Engineer: The target is the ribonuclease VapC from Actinomycetes: MSPATCDTSVLVPALLSWHQHHAAARAALAGGLTVLPGHVLLETYSVLTRLPAPHRISPSDARTALASLEARPLLLPPERHVHLIGQLARVGLGGGAVYDALVAATALEHEVELLTLDRRAVRAYEVVGAAFRVVQA

The starting binder is a nanobody: EVQLVESGGGLVQPGGSLRLSCAASGFTIRKSAMSWVRQAPGKGLEWIGRILPGGYTNYNPSLQSLVTISRDNSKNTLYLQMNSLRAEDTATYYCARYYFRNGKRKVYWGQGTTVTVSS

Folding the sequences together gives this model.
Amino acid sequence: MSPATCDTSVLVPALLSWHQHHAAARAALAGGLTVLPGHVLLETYSVLTRLPAPHRISPSDARTALASLEARPLLLPPERHVHLIGQLARVGLGGGAVYDALVAATALEHEVELLTLDRRAVRAYEVVGAAFRVVQA
Amino acid sequence: EVQLVESGGGLVQPGGSLRLSCAASGFTIRKSAMSWVRQAPGKGLEWIGRILPGGYTNYNPSLQSLVTISRDNSKNTLYLQMNSLRAEDTATYYCARYYFRNGKRKVYWGQGTTVTVSS
């Protein structure tokens, strides 16, 4: 069975039982989550620790939640970063969208399908050429 | 329906060069990860390299100085340029497309084209 992975828009709801998209995110990951882009791990940690009160997760609890996933981090090789910047520059994609592109390029490099709940990221994913699927919420 | 048709094989002398083609239909080659693979007589499959959407290429390190993968998006065609051919390069050469369907990774293979390197 080929592995699938996800971006932060799926992972955060999947970890938060009170989140309005929790059920959809869990269902999307029912086939298993064995790999994650390294950026998604870090971004998820950042999001969990910055949630508004009373939902904010301590750094320790965020670490524990992420460790419990037992997902192998996927990395984009060094030379691919320079190539990615060139690709983005050609289409005028910049700013925060670069991190969506990094997630997509990592998934493409490792030949895994990328699950997302964030329709705003789709342009970056299409520019990169990753295989992705928008989860129904 | 998806089809991959390799061509350009044949007999070539040692030291020669050859360009193989893979004509694709049923999908857009520019948006796909595409690979070349070969199988020498009596041997297993050997990965040659790939080209990703966006044009980035990766090669088998043992072959990287001898091969170049390119594509012509207007013809929906993938190419494999091979140089400095030796007898050990005698094989059937295949192009392949990877994609996802119903959460499963699938591979479409071409029929293959045979290259024989002989004096």
């Amino acid at each position: 069975m080929s592995p699938a992975t996800c971006d932060t828009s799926v992972l955060v709801p999947a970890l938060l039982s009170w989140h309005q998209h929790h059920a959809a995110a869990r269902a999307a990951l029912a086939g298993g989550l064995t790999v994650l882009p390294g950026h998604v791990l870090l971004e998820t940690y950042s999001v969990l620790t910055r949630l508004p009160a009373p939902h904010r997760i301590s750094p320790s609890d965020a670490r524990t939640a992420l460790a419990s996933l037992e997902a192998r981090p996927l990395l984009l090789p060094p030379e691919r970063h320079v190539h990615l910047i060139g690709q983005l520059a050609r289409v005028g994609l910049g700013g925060g969208a670069v991190y969506d592109a990094l997630v997509a390029a990592t998934a493409l490099e490792h030949e895994v399908e990328l699950l997302t709940l964030d329709r705003r990221a789709v342009r970056a994913y299409e520019v990169v050429g990753a295989a992705f699927r928008v989860v129904q919420a | 329906e998806v089809q991959l048709v390799e061509s350009g094989g044949g007999l070539v002398q040692p030291g020669g060069s050859l360009r193989l083609s893979c004509a694709a239909s049923g999908f857009t080659i520019r948006k796909s990860a595409m690979s070349w693979v070969r199988q020498a007589p009596g041997k297993g499959l050997e990965w040659i390299g790939r080209i990703l959407p966006g044009g980035y290429t990766n090669y088998n390190p043992s072959l990287q100085s001898l091969v170049t993968i390119s594509r012509d998006n207007s013809k929906n065609t993938l190419y494999l340029q091979m140089n400095s051919l030796r007898a050990e390069d005698t094989a059937t050469y295949y192009c392949a497309r990877y994609y996802f369907r119903n959460g499963k990774r699938k591979v479409y293979w071409g029929q293959g084209t045979t290259v024989t390197v002989s004096s």

How does it sit?

Analyst: Structures and outcomes here are computed rather than measured, each effect coming from a comparison of predicted interfaces. Numbering is sequential along each chain, not by antibody convention.

In the binder's CDR2, Arg50 forms salt bridges with target Glu109 and Glu111 and hydrogen-bonds to the Glu109 backbone. Binder Leu52 and Pro53 rest on target Leu108, while binder Tyr56 lies against the target's helical Glu79, Arg80 and His83. In CDR3, Phe100 covers target loop residues Val112, Glu113 and Ala131, and binder Arg105 pairs with target Glu111.

Engineer: Which way does binding move with the binder swaps Pro53 to Ile and Gly103 to Asn?

Analyst: Sharply downward, by prediction. Pro53 sits against target Leu108 and Gly129, while CDR3's Gly103 grazes target Ser2 and Glu113. The candidate has no reliable pose, and the two effects can't be separated.

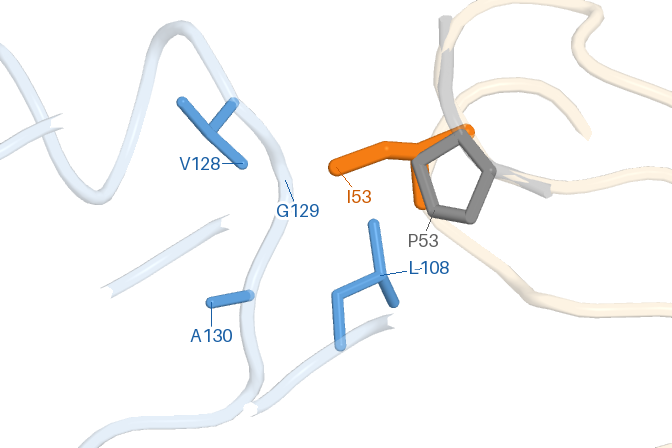
Pro53 to Ile, overlaid on the earlier pose, with the old side chain gray, the new one orange, and target Leu108, Val128, Gly129 and Ala130 blue. Dashes in these pictures mark polar contacts in a single prediction; a bond that most other predictions lack is treated as absent in the text.

Engineer: True or false: Gly54 to Ser would favor binding.

Analyst: False; it is predicted to disfavor binding strongly. This CDR2 glycine only brushes target His83 and Gln87, yet serine leaves the binder's placement uncertain. Perhaps the loop needs glycine's backbone freedom.

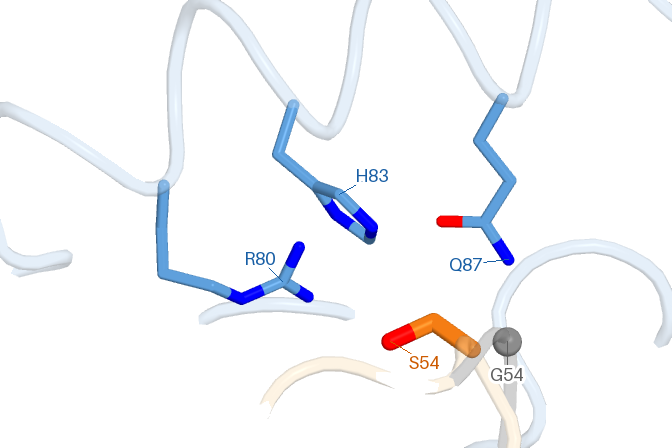
Gly54 to Ser, near target Arg80, His83 and Gln87.

Engineer: Gly54 to Phe with Phe100 to Lys makes a better binder. Agree or disagree?

Analyst: Disagree; modelled binding is far worse, with no dependable pose. Added bulk in CDR2 or the loss of Phe100's ring against the target's loops could be responsible.

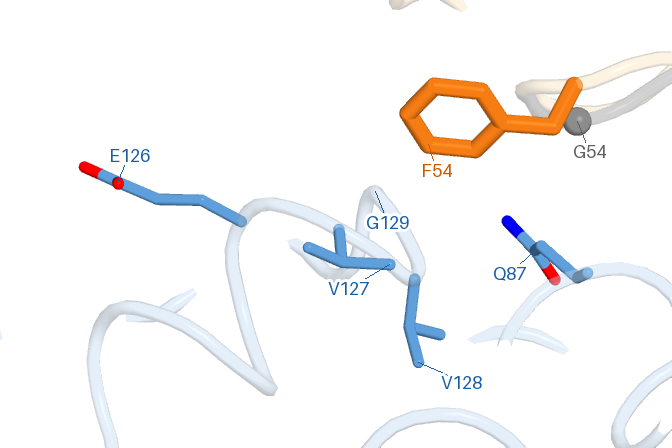
Gly54 to Phe, overlaid on the earlier pose, near target Gln87, Glu126, Val127, Val128 and Gly129.

Engineer: Can Arg50 to Tyr out-bind the working design?

Analyst: No, it is predicted to fall far short and can't be placed with confidence. Neutral tyrosine cannot replace the salt bridges to target Glu109 and Glu111, which probably explains it.

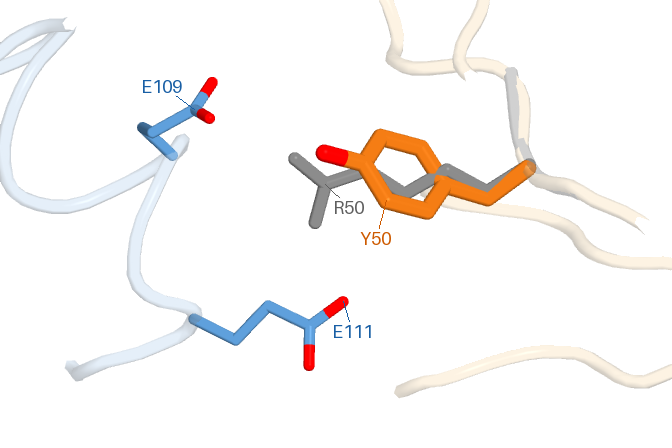
Arg50 to Tyr, overlaid on the earlier pose, beside target Glu109 and Glu111.

Engineer: Any binding penalty from Arg105 to Gln?

Analyst: Yes, a large predicted one, and the pose becomes uncertain. Glutamine is polar but uncharged, so losing the salt bridge to target Glu111 is the likely cause.

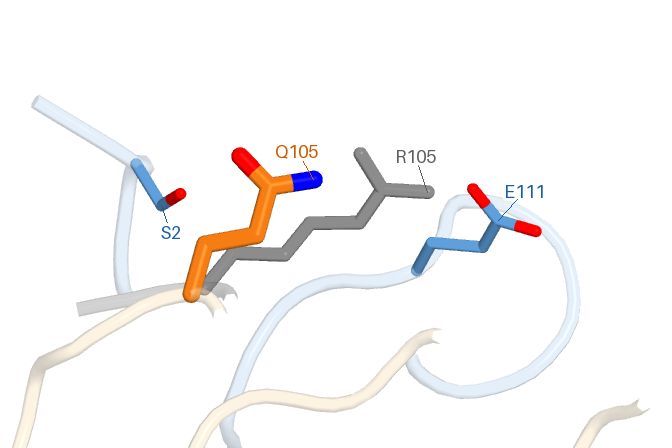
Arg105 to Gln, overlaid on the earlier pose, near target Ser2 and Glu111.

Engineer: Where do Arg50 to Ser and Pro53 to Val together take binding?

Analyst: Predicted binding deteriorates greatly. CDR2 gives up a charge facing the target's glutamates and a ring against target Leu108. No trustworthy pose emerges, and either loss could matter.

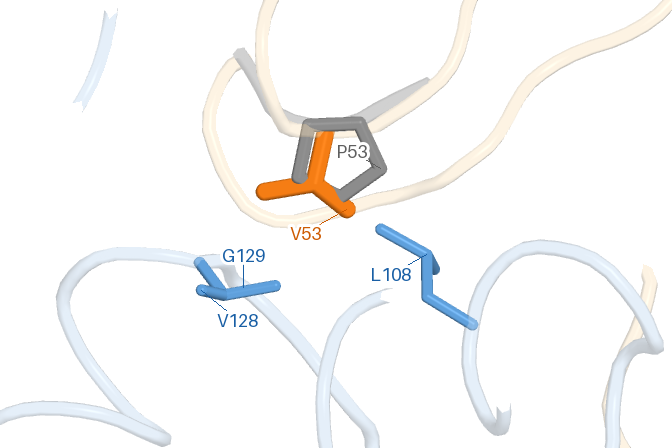
Pro53 to Val, overlaid on the earlier pose, near target Leu108, Val128 and Gly129.

Engineer: True or false: Ser32 to Ala with Gly54 to Ser would favor binding.

Analyst: False; computed binding is much worse, with no settled placement. Ser32, in CDR1, has no lasting target contact. Gly54 to Ser fares badly alone, so it probably accounts for the drop here.

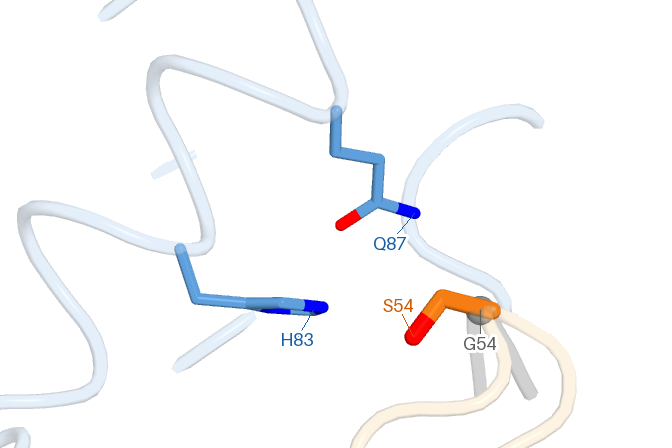
Gly54 to Ser, beside target His83 and Gln87.

Engineer: Tyr56 to His beats the working design. Agree or disagree?

Analyst: Disagree; it is expected to bind far worse, and its pose is unresolved. The smaller, more polar ring may cover target Glu79, Arg80 and His83 less well. The start remains the working design.

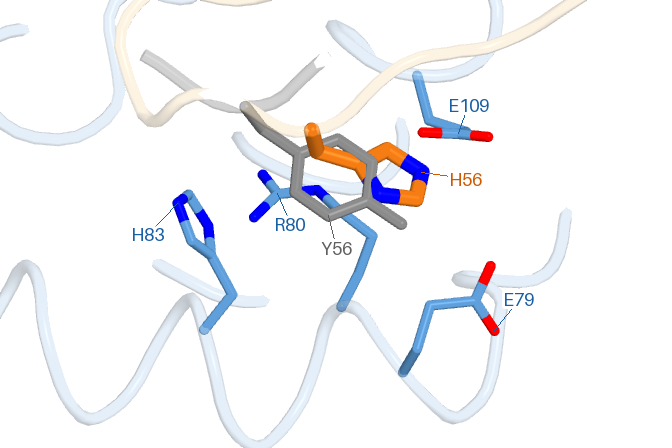
Tyr56 to His, near target Glu79, Arg80, His83 and Glu109.

Engineer: Can Ser32 to Ala with Ala33 to Ile out-bind the working design?

Analyst: Yes, by prediction. Neither original CDR1 residue touches the target consistently, nor does Ala32, but Ile33 reaches target Leu108 and Glu111. The larger hydrophobic side chain plausibly fills a gap, though no candidate isolates it. Both swaps carry forward.

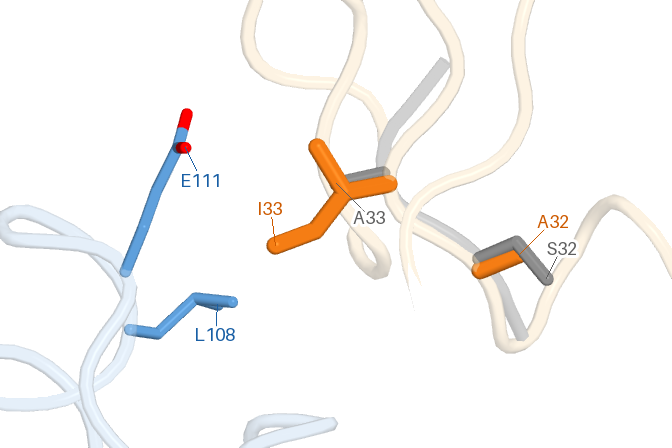
Ser32 to Ala and Ala33 to Ile, with target Leu108 and Glu111.

Engineer: Any binding penalty from Tyr98 to His?

Analyst: None; it's a predicted bonus. This CDR3 tyrosine leans on target Glu111, whereas histidine hydrogen-bonds to it, which may suit the acidic residue better. The swap is kept.

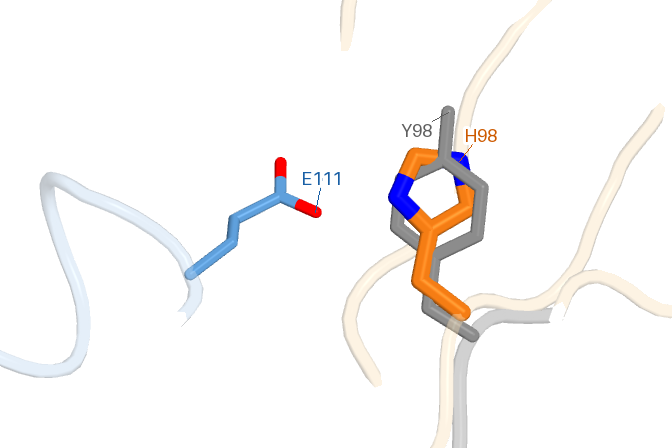
Tyr98 to His, beside target Glu111.

Engineer: Which way does Arg101 to Val move binding?

Analyst: Upward in the prediction, so it joins the working design. Neither residue at this CDR3 position holds a target contact, but binder His98 and Arg105 now nestle against target Glu111, and the binder's Gly103 backbone hydrogen-bonds to target Glu113. Valine may help by shaping the loop.

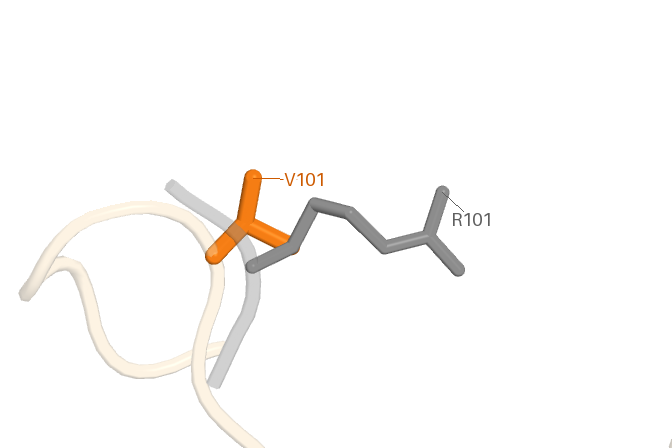
Arg101 to Val, with no target residue close enough to draw.

Engineer: True or false: Pro53 to Val alone would favor binding.

Analyst: False; predicted binding drops steeply, leaving no convincing pose. Valine is hydrophobic too, so the fit against target Leu108 and Gly129 may depend on proline's shape and rigidity.

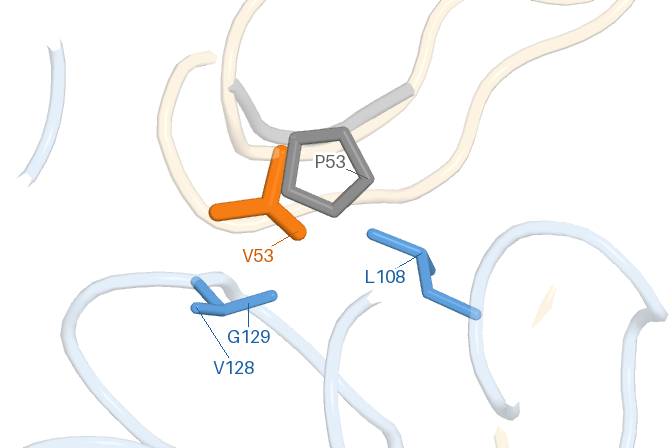
Pro53 to Val, near target Leu108, Val128 and Gly129.

Engineer: Ile33 to Asn with Phe100 to Asn binds better. Agree or disagree?

Analyst: Disagree; modelled binding is much poorer and the placement unclear. Polar amides replace the hydrophobic side chains that meet target Leu108, Val112 and their neighbors, and either swap could be responsible.

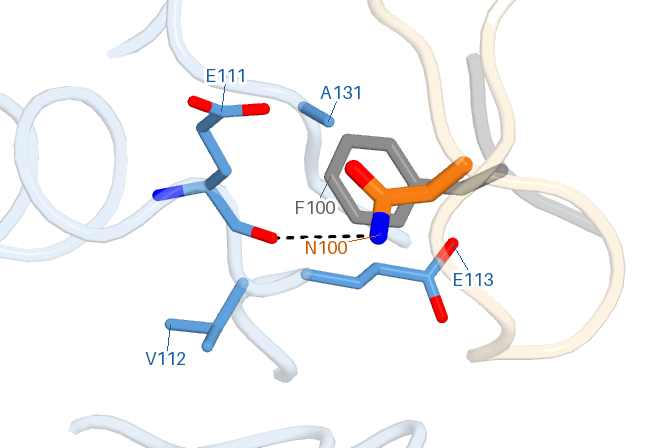
Phe100 to Asn, near target Glu111, Val112, Glu113 and Ala131.

Engineer: Can Phe100 to Leu out-bind the working design?

Analyst: No, it is predicted to fall far short. Leucine still meets target Val112 and Glu113 but misses Glu111 and Ala131. Binder Arg105 trades its salt bridge for contacts with target Ser2 and the His110 backbone, while binder His98 loses its packing and Gly103 its hydrogen bond. Phenylalanine's broad ring seems to hold CDR3 in place.

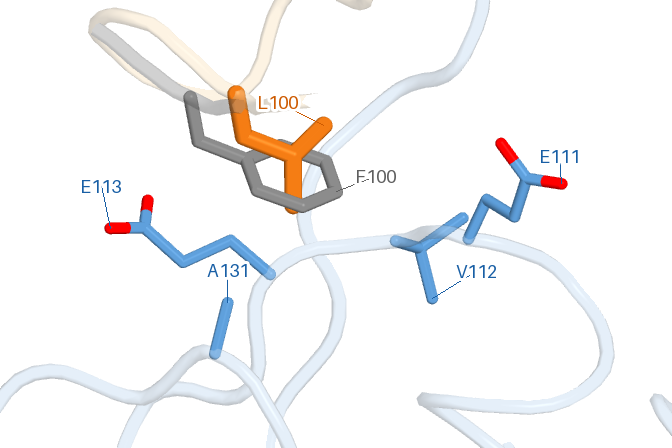
Phe100 to Leu, near target Glu111, Val112, Glu113 and Ala131.

Engineer: Any binding penalty from Arg50 to Asn with Asn58 to His?

Analyst: Yes, a heavy predicted one, with no reliable pose. Asn58, in CDR2, makes no regular target contact. Losing Arg50's salt bridges would explain it, as in the earlier candidates, though His58 may contribute.

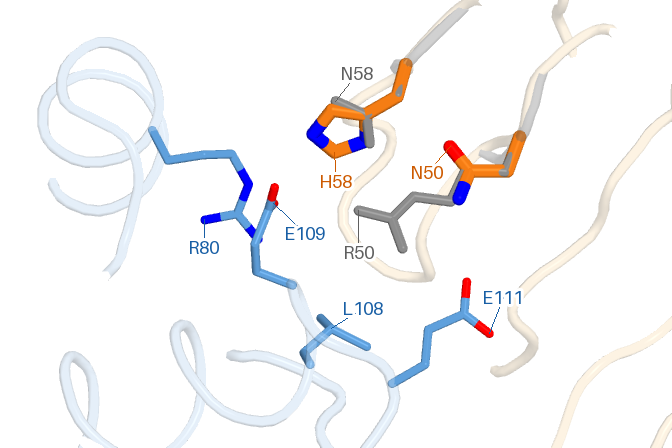
Arg50 to Asn and Asn58 to His, overlaid on the earlier pose, near target Arg80, Leu108, Glu109 and Glu111.

Engineer: Which design comes out best?

Analyst: The one carrying Ser32 to Ala, Ala33 to Ile, Tyr98 to His and Arg101 to Val. Its interface is confidently modelled, and it is predicted to bind far better than the start. Its sequence is: EVQLVESGGGLVQPGGSLRLSCAASGFTIRKAIMSWVRQAPGKGLEWIGRILPGGYTNYNPSLQSLVTISRDNSKNTLYLQMNSLRAEDTATYYCARHYFVNGKRKVYWGQGTTVTVSS

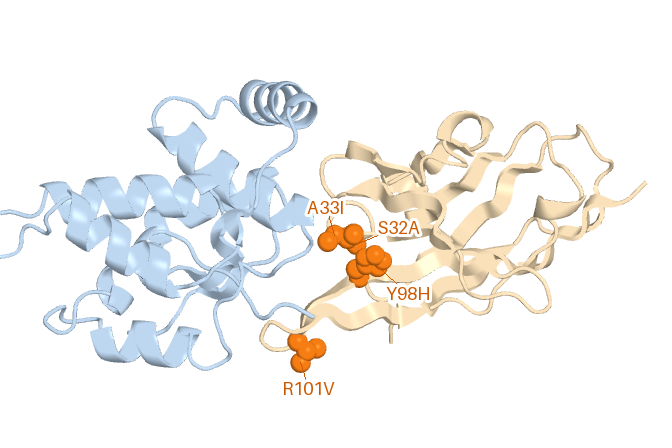
The final complex, with the target pale blue, the binder pale orange and the changed side chains as orange spheres.

Engineer: What does this target want from a binder?

Analyst: The predictions favor meeting target Glu109 and Glu111 with positive charge from binder Arg50 and Arg105 and a hydrogen bond from His98. They favor hydrophobic cover for target Leu108 from binder Ile33, Leu52 and Pro53, with the large aromatic rings of Tyr56 on the target's helix and Phe100 on its loops. Binder Gly54 and Val101 are preferred too, possibly for loop shape. The predictions argue against neutralizing either arginine, shrinking those rings, replacing Pro53 or adding a side chain at Gly54.